# Editing an antibody Fv against a Ruminococcus protein

The target is a pre-peptidase C-terminal domain-containing protein from Ruminococcus.

Target sequence (residues cited without a prefix): METKADETINGSIGFVNDKKEYDQYDWYMFNINERKHIIINTNSPEPFQYEIRLIGTDGEQTLSYTTCRGEIETIEYDLEPGRYYIRIYSSNYGEYEFSYNLNYDFNDG

Starting Fv (heavy chain H: and light chain L:, each numbered sequentially): VH: EVQLEESGGGLVTPGGSLRLSCAASGYPFKSYHQSWVRQTPEKRLEWVAFINPQGTKKSYPDTVKGRFTISRDDAKNTLYLQMSSLQSEDTAMYYCTRDDPYEDSYWGRGTTLTVSS VL: QAVVTQESALTTSPGETVTLTCRSSTGADLSYYFVNWVQEKPDHLFTGLIGAANKRAAGVPVRFSGSLIGGKAALTITGAQTEDEAIYFCALWYKYIWVFGGGTKLTVL

In silico complex, binder last:
Amino acid sequence: METKADETINGSIGFVNDKKEYDQYDWYMFNINERKHIIINTNSPEPFQYEIRLIGTDGEQTLSYTTCRGEIETIEYDLEPGRYYIRIYSSNYGEYEFSYNLNYDFNDG
Amino acid sequence: EVQLEESGGGLVTPGGSLRLSCAASGYPFKSYHQSWVRQTPEKRLEWVAFINPQGTKKSYPDTVKGRFTISRDDAKNTLYLQMSSLQSEDTAMYYCTRDDPYEDSYWGRGTTLTVSS
Amino acid sequence: QAVVTQESALTTSPGETVTLTCRSSTGADLSYYFVNWVQEKPDHLFTGLIGAANKRAAGVPVRFSGSLIGGKAALTITGAQTEDEAIYFCALWYKYIWVFGGGTKLTVL
């Protein structure tokens, strides 16, 4: 999902295919055209642990990551111009659907 | 290749202090969570300290809280464990870990601490 | 904090399939945690095998697989080999802390 800075994204983790599969992942992407310092915040009112990971332009390299449960978590990184990805991964192996929020913004780096 | 090399272990009398170091290479050290884990003589694994990439979050179990301090120097790719008020129960092999609960954690070869009179 | 239980020892033969289990001693659902598996070989050689219950680490043979079913984690070795003789620890990640099981000594004869 393509996203914009300074915008709160409300996401969810849950079943797909009319509740036949549980999808543990949400993916977001954004582009930047100049060097930036990113600050990403996420939380959920649900008691589940999940992971947020900022991934580099190759779609594989971990730039920053943390796990979250019940409190706002923040990750930060200095980015060069390019396309980047944010991955949300749930450790809840199919027990609950849950909601989380996600926002990011930039400081000039 | 990810490599973690611990050093600074030795023999210490009860009540003593010691600092362990872990030299990291082969990965972007500043991007990763790091921990210290010890293996006791009884072969039990015990987590003893955690630090996040920014150094703003540190965690310890109650057994070492107030006695152990984890720190990191990203310019030197080095993780530290400052230990004080050492007790015989702290005798163990101490491992530096790069933590990634999603995919994989990497371990060093360990450094031995013996606390004995 | 969760207390983790593993079999203390298992014996298998080359070519056999063996399953090592990891559960909470209090009955807690392990899907609330990130579950890792770590192998210890002589002398004090620790290797991460599995992250997030079923994510095989790079370079780990495909005969190793992880699962999490009914709130319990398992490590399965399909076609065990003599070099798989080792101690296997499950490790739970719960927001900034690790909790280790007691380890399973696997003997391959």

All structures and outcomes here come from computation, not from experiment.

## The light-chain rim and CDR-H3

The first variant, L:Y32→K/L:K55→T, ranks about level with the starting design, which remains the reference, the best design so far. The tyrosine at L:32 lies against target F48 and Y96, whereas lysine reaches only F48. The shorter threonine at L:55 loses Y89, and H:Y102 leaves E51. These contacts seem to be fairly dispensable.

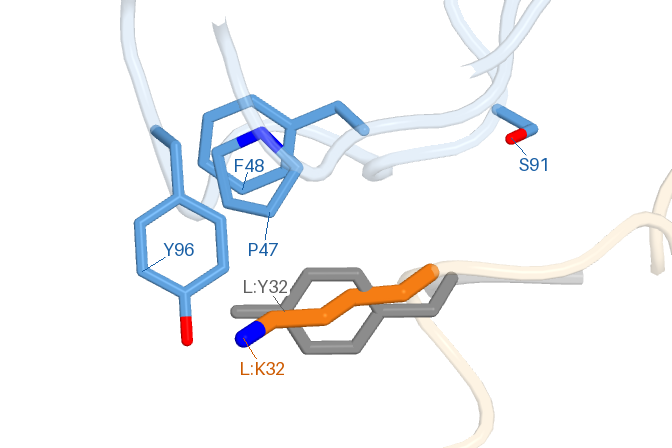
L:Y32→K, with the old side chain in gray, the new one in orange and target P47, F48, S91 and Y96 in blue. Dashes in these pictures mark polar contacts in a single prediction; a bond that most other predictions lack is treated as absent in the text.

H:Y32→F/H:Y102→W is a poorer predicted binder than the reference and is dropped. Without its hydroxyl, H:32 keeps Y65 but loses T62. Tryptophan at H:102 preserves the hydrogen bond to Y25 and the packing against Y25, R87 and Y89, but no longer meets E51. These small differences do not clearly explain the decline.

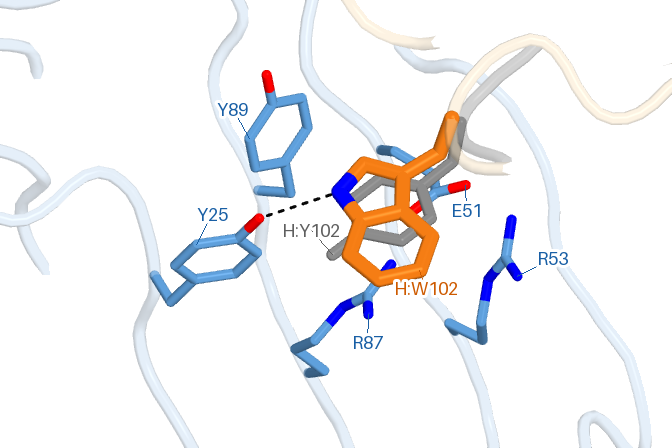
H:Y102→W among target Y25, E51, R53, R87 and Y89.

H:Y102→W/L:D29→R ranks lower and is set aside. Arginine at L:29 turns a repulsion from E95 into a salt bridge, which should be favorable. This time, however, the tryptophan leaves Y25 and R87 and moves toward Y65, T66 and T67. Since both tryptophan variants decline, the larger ring may fit less well than tyrosine, although it is never tested alone.

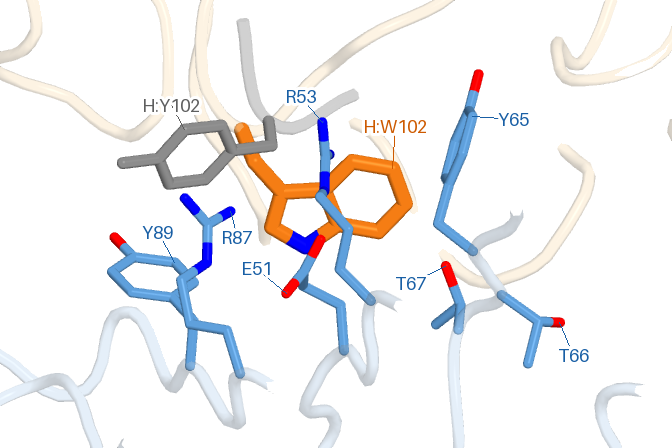
H:Y102→W with target E51, Y65, T66, T67, R87 and Y89.

## The central strands and CDR-L3

With H:H33→R/L:F34→H, the design ranks far lower, so the reference stands. In the reference, H:H33 hydrogen-bonds to the backbone of Y65 and rests against Y65 and T66, while L:F34 nestles among Q49, Y50, E51, T67, Y89 and S91. The variant cannot be placed reliably on the target, so there are no new contacts to read. A long, charged side chain beside the strand and a more polar ring at L:34 are both plausible causes.

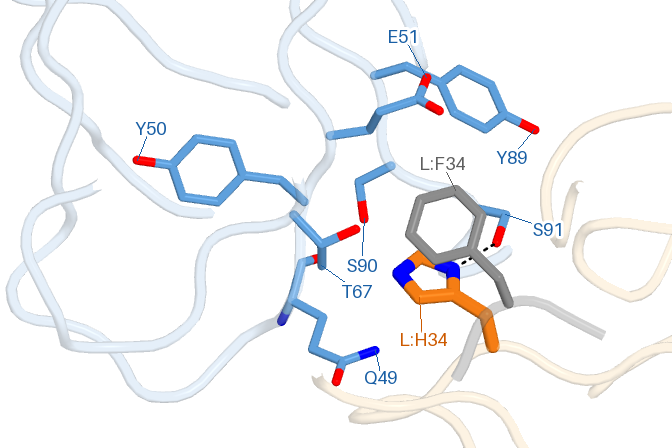
L:F34→H with target Q49, Y50, E51, T67, Y89 and S91.

L:K95→S/L:Y96→H is a better predicted binder and becomes the reference. Serine gives up the lysine's salt bridge to E71 for a hydrogen bond to R69, keeping the backbone bond to Q49. Histidine trades the tyrosine's hydrogen bond to E73 for bonds to T66 and T67, including the T67 backbone. Elsewhere, H:Q54 gains a bond to S64 and H:Y102 leaves E51. Smaller polar side chains may let CDR-L3 settle against this strand, though the credit belongs to the pair.

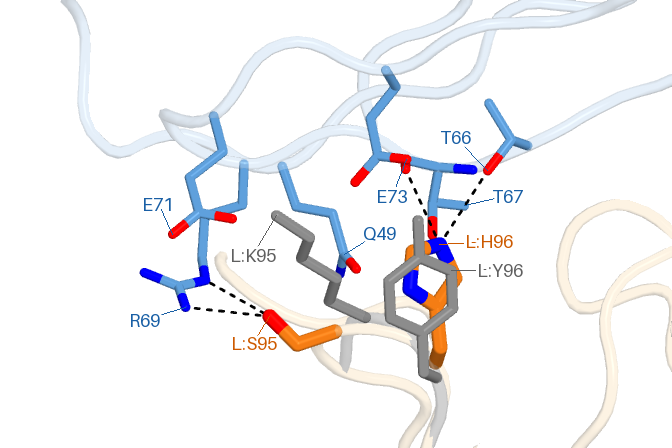
L:K95→S/L:Y96→H beside target Q49, T66, T67, R69, E71 and E73.

## The aromatic residues around target Q49

The variant L:Y32→W/L:F34→V ranks lower than the new reference and is not kept. Tryptophan adds P47 to the contacts with F48 and Y96, but loses the backbone bond to Q49 that L:Y32 now makes. Valine only grazes Q49, S91 and Y93, and H:Y102 moves from Y25 and R87 toward E51. A small hydrophobic side chain probably leaves the phenylalanine's site underfilled, with no polar bonds to compensate.

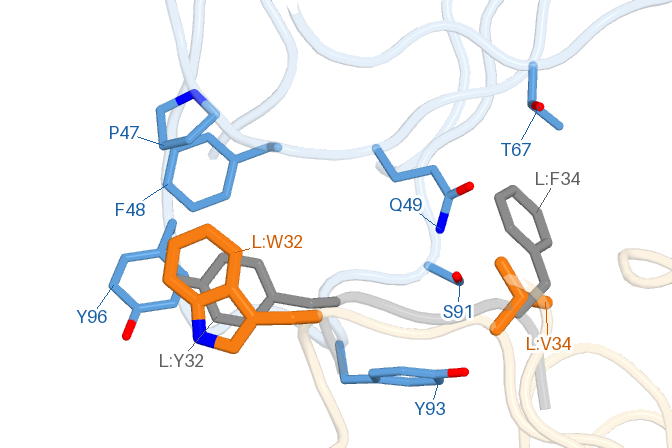
L:Y32→W/L:F34→V with target P47, F48, Q49, S91, Y93 and Y96.

L:Y32→F/L:Y94→F leaves the ranking essentially unchanged, and the reference stays. Both edits remove a hydroxyl and keep a ring. L:F32 retains the tyrosine's contacts, L:F94 still lies against R69 without hydrogen-bonding to it, and L:D29 gains a bond to target Y96. Neither hydroxyl appears essential.

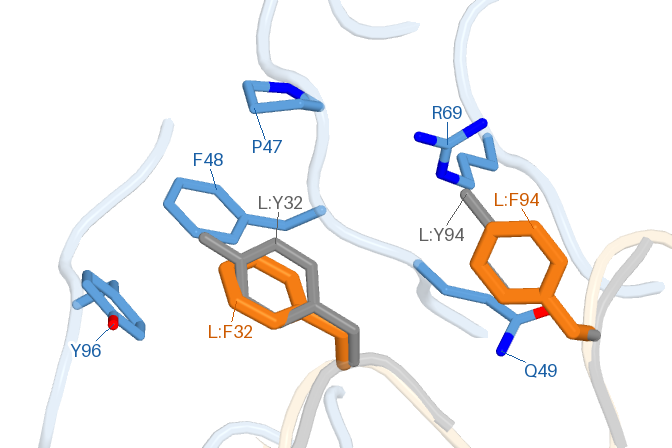
L:Y32→F/L:Y94→F near target F48, Q49, R69 and Y96.

H:Y32→R/L:F34→Y is a much poorer predicted binder and is discarded. Arginine keeps Y65 but loses T62, and it brings a positive charge close to target R53. Tyrosine at L:34 loses Y50 and T67, suggesting that its hydroxyl is hard to accommodate. The bonds from H:Q54 to S64 and from L:Y32 to Q49 also disappear. Repulsion, crowding or both could be responsible.

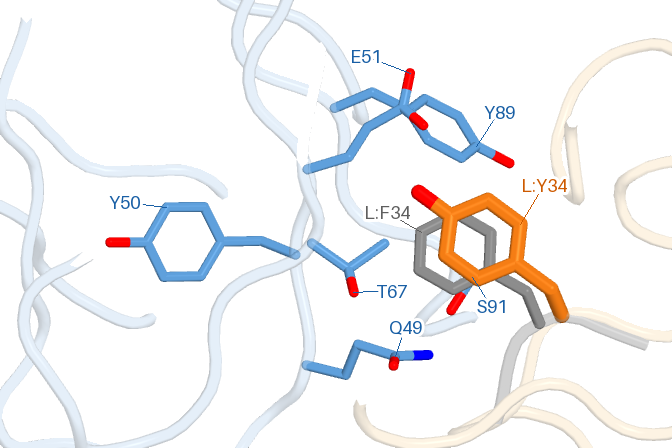
L:F34→Y among target Q49, Y50, E51, T67, Y89 and S91.

## Target R53 and the L63–T67 strand

H:D100→E/L:D29→T ranks lower, leaving the reference in place. Like the aspartate, glutamate forms a salt bridge with R53 while sitting near the negative E51. Threonine replaces the repulsion from E95 with a hydrogen bond. Locally this looks harmless, but CDR-H1 loses its packing against Y77, L63 and T62. The longer acid may nudge that loop away.

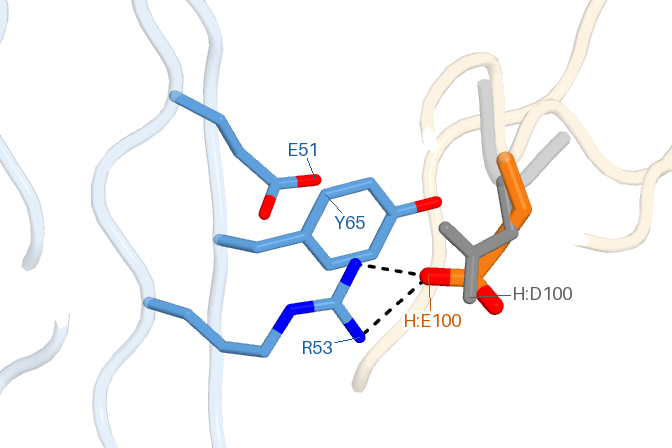
H:D100→E beside target E51, R53 and Y65.

The pair H:S31→P/L:W93→G ranks far lower and is dropped. Proline cannot donate the serine's hydrogen bond to the L63 backbone, and it only brushes L63 and Y65. Glycine keeps the backbone bond to Q49 but loses the tryptophan's packing and hydrogen bond with T67. Other contacts with Y77, S64 and Q49 go too. Loosening both ends of the same strand may explain the size of the fall.

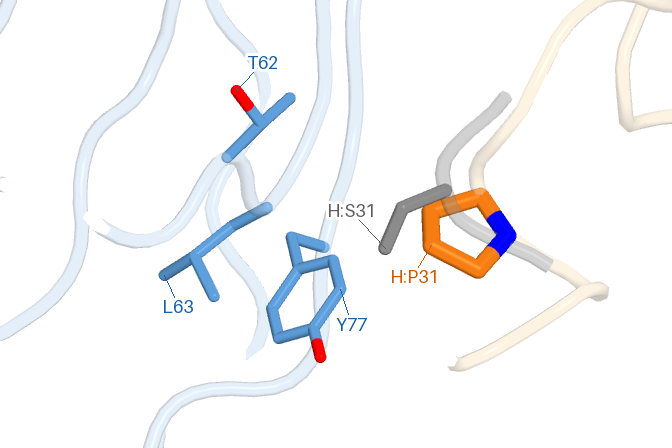
H:S31→P next to target T62, L63 and Y77.

## The surface around target E51 and Y89

L:F34→D/L:S95→K ranks about the same as the reference, which is retained. Aspartate replaces the ring's broad packing with hydrogen bonds to Q49 and S91. The restored lysine regains its salt bridge to E71 and lies along R69 instead of bonding to it. H:Y102 shifts from Y25 and R87 to E51 and T67, while H:E103 pairs with R87. Polar bonds can apparently offset the missing ring, at least in this combination.

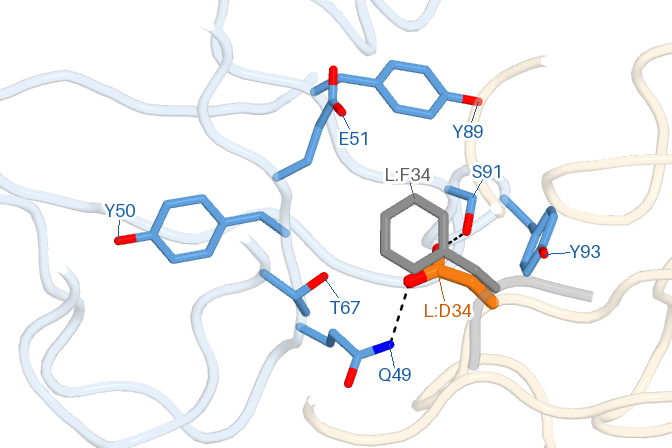
L:F34→D with target Q49, E51, T67, Y89 and S91.

H:Y102→L/L:F34→R gives a far poorer predicted binder and is not carried forward. No dependable arrangement of the complex emerges. The edits remove two rings that both meet Y89 in the reference. Leucine cannot supply the hydrogen bond to Y25, and arginine may be too long for the L:34 site, but their effects cannot be separated.

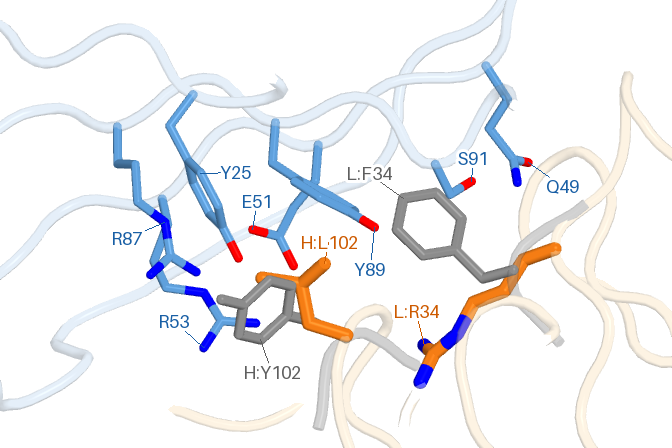
H:Y102→L/L:F34→R with target Y25, Q49, E51, R87 and Y89.

H:K57→M/L:F34→I ranks far below the reference and is discarded. Neutral methionine loses the salt bridge that H:K57 makes with E73. Isoleucine retains only Q49 of the phenylalanine's partners, while H:Y102 leaves Y25 and H:Y32 leaves T62. As with valine, hydrophobicity alone seems insufficient at L:34, though the lost charge pair may also matter.

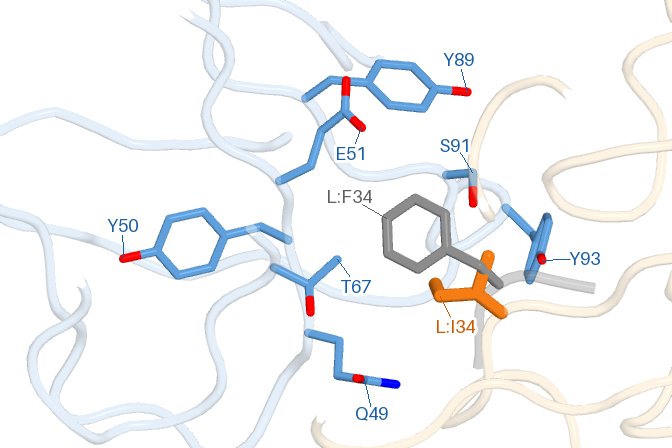
L:F34→I among target Q49, Y50, E51, T67, Y89 and S91.

## CDR-L1 and the heavy-chain loops

H:Y32→F/L:Y32→G is a comparable predicted binder, so the reference holds. Phenylalanine again keeps Y65 and loses T62, and H:Q54 loses its bond to S64. Glycine gives up the packing against F48 and Y96, but its backbone bonds to S91 as well as Q49. This supports L:32 being tolerant, and it points toward tryptophan as the cause of the earlier H:Y32→F/H:Y102→W decline.

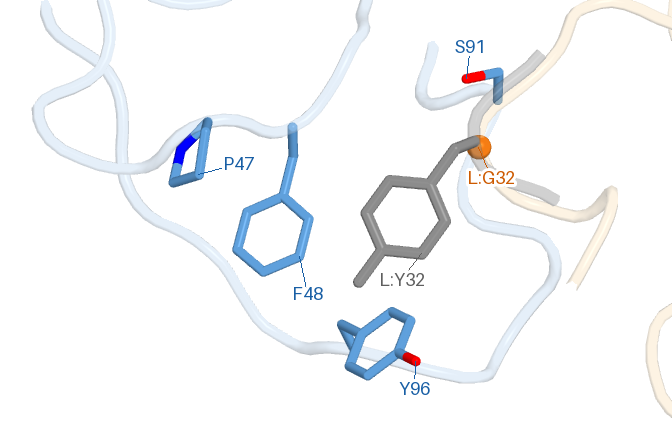
L:Y32→G near target P47, F48, S91 and Y96.

With H:K57→Y/H:Y102→D, the design ranks much lower and is set aside. Tyrosine at H:57 loses the E73 salt bridge and finds no lasting partner. Aspartate at H:102 keeps Y89 and forms salt bridges with R53 and R87, but it loses Y25 and sits near the negative E51. The Fv shifts, shedding contacts with Y77, T66 and Q49. The new salt bridges seem unable to repay these losses.

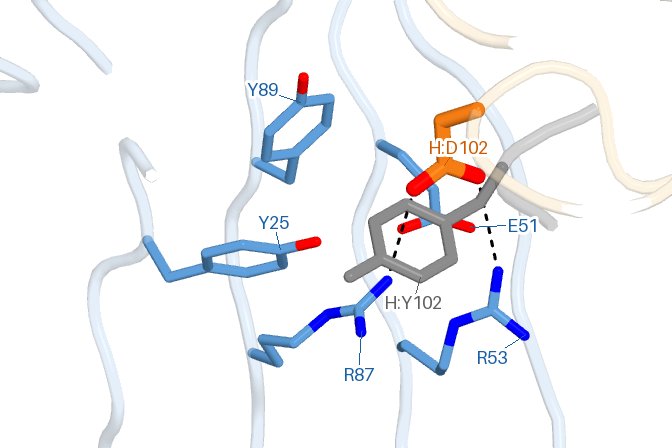
H:Y102→D among target Y25, E51, R53, R87 and Y89.

H:H33→A/L:I97→M ranks higher and becomes the reference. Alanine keeps its own backbone bond to Y65 and still rests against that residue, but loses the histidine's bond to the Y65 backbone and its contact with T66. Neither side chain at L:97 steadily touches the target, and L:N54 gains a hydrogen bond to Y93. The contacts do not readily explain the gain. Alanine might relieve crowding, or methionine might adjust packing within the Fv.

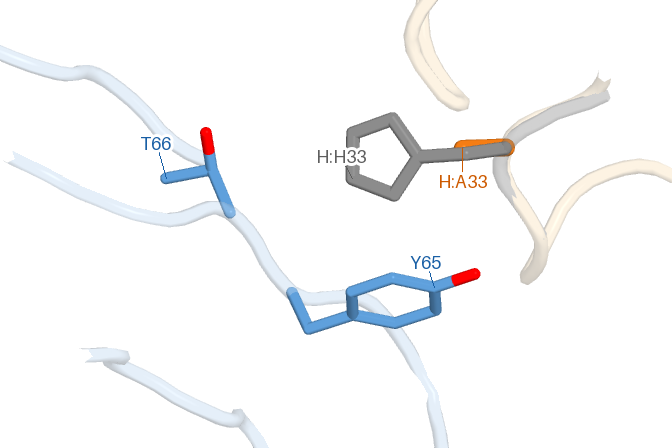
H:H33→A beside target Y65 and T66.

## The whole interface

The best design carries H:H33→A/L:K95→S/L:Y96→H/L:I97→M. It is a far better predicted binder than the starting design, and its interface is modelled with confidence.

Its sequence is: VH: EVQLEESGGGLVTPGGSLRLSCAASGYPFKSYAQSWVRQTPEKRLEWVAFINPQGTKKSYPDTVKGRFTISRDDAKNTLYLQMSSLQSEDTAMYYCTRDDPYEDSYWGRGTTLTVSS VL: QAVVTQESALTTSPGETVTLTCRSSTGADLSYYFVNWVQEKPDHLFTGLIGAANKRAAGVPVRFSGSLIGGKAALTITGAQTEDEAIYFCALWYSHMWVFGGGTKLTVL

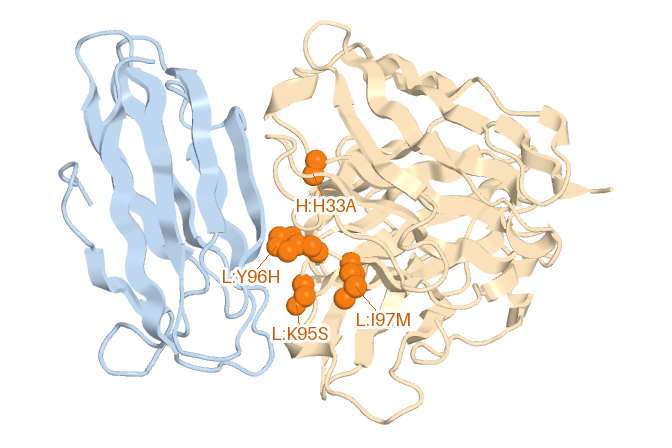
The final complex, with the target in pale blue, the binder in pale orange and the side chains that differ from the start as orange spheres.

The predictions favor phenylalanine at L:34, spanning the surface around Q49, E51 and Y89, and tyrosine at H:102, reaching Y25 and R87. Along the L63–T67 strand, they favor a hydrogen-bonding serine at H:31, an aromatic ring at H:32 and tryptophan at L:93. The gains come from compact polar residues, L:S95 with L:H96, and from a small H:A33 with L:M97. The best design also keeps a short acid at H:100 facing R53 and lysine at H:57 facing E71 and E73. The side chain at L:32 and the hydroxyl of L:Y94 appear more negotiable.

Because every edit comes with a partner, the cautions are inferences. The predictions argue against replacing H:Y102, placing a positive charge at H:32 near R53, putting arginine at H:33, or stripping the contacts at the ends of the strand. At L:34, variants carrying branched aliphatic residues, arginine, histidine or tyrosine all rank lower, and only aspartate, accompanied by L:K95, holds level with phenylalanine.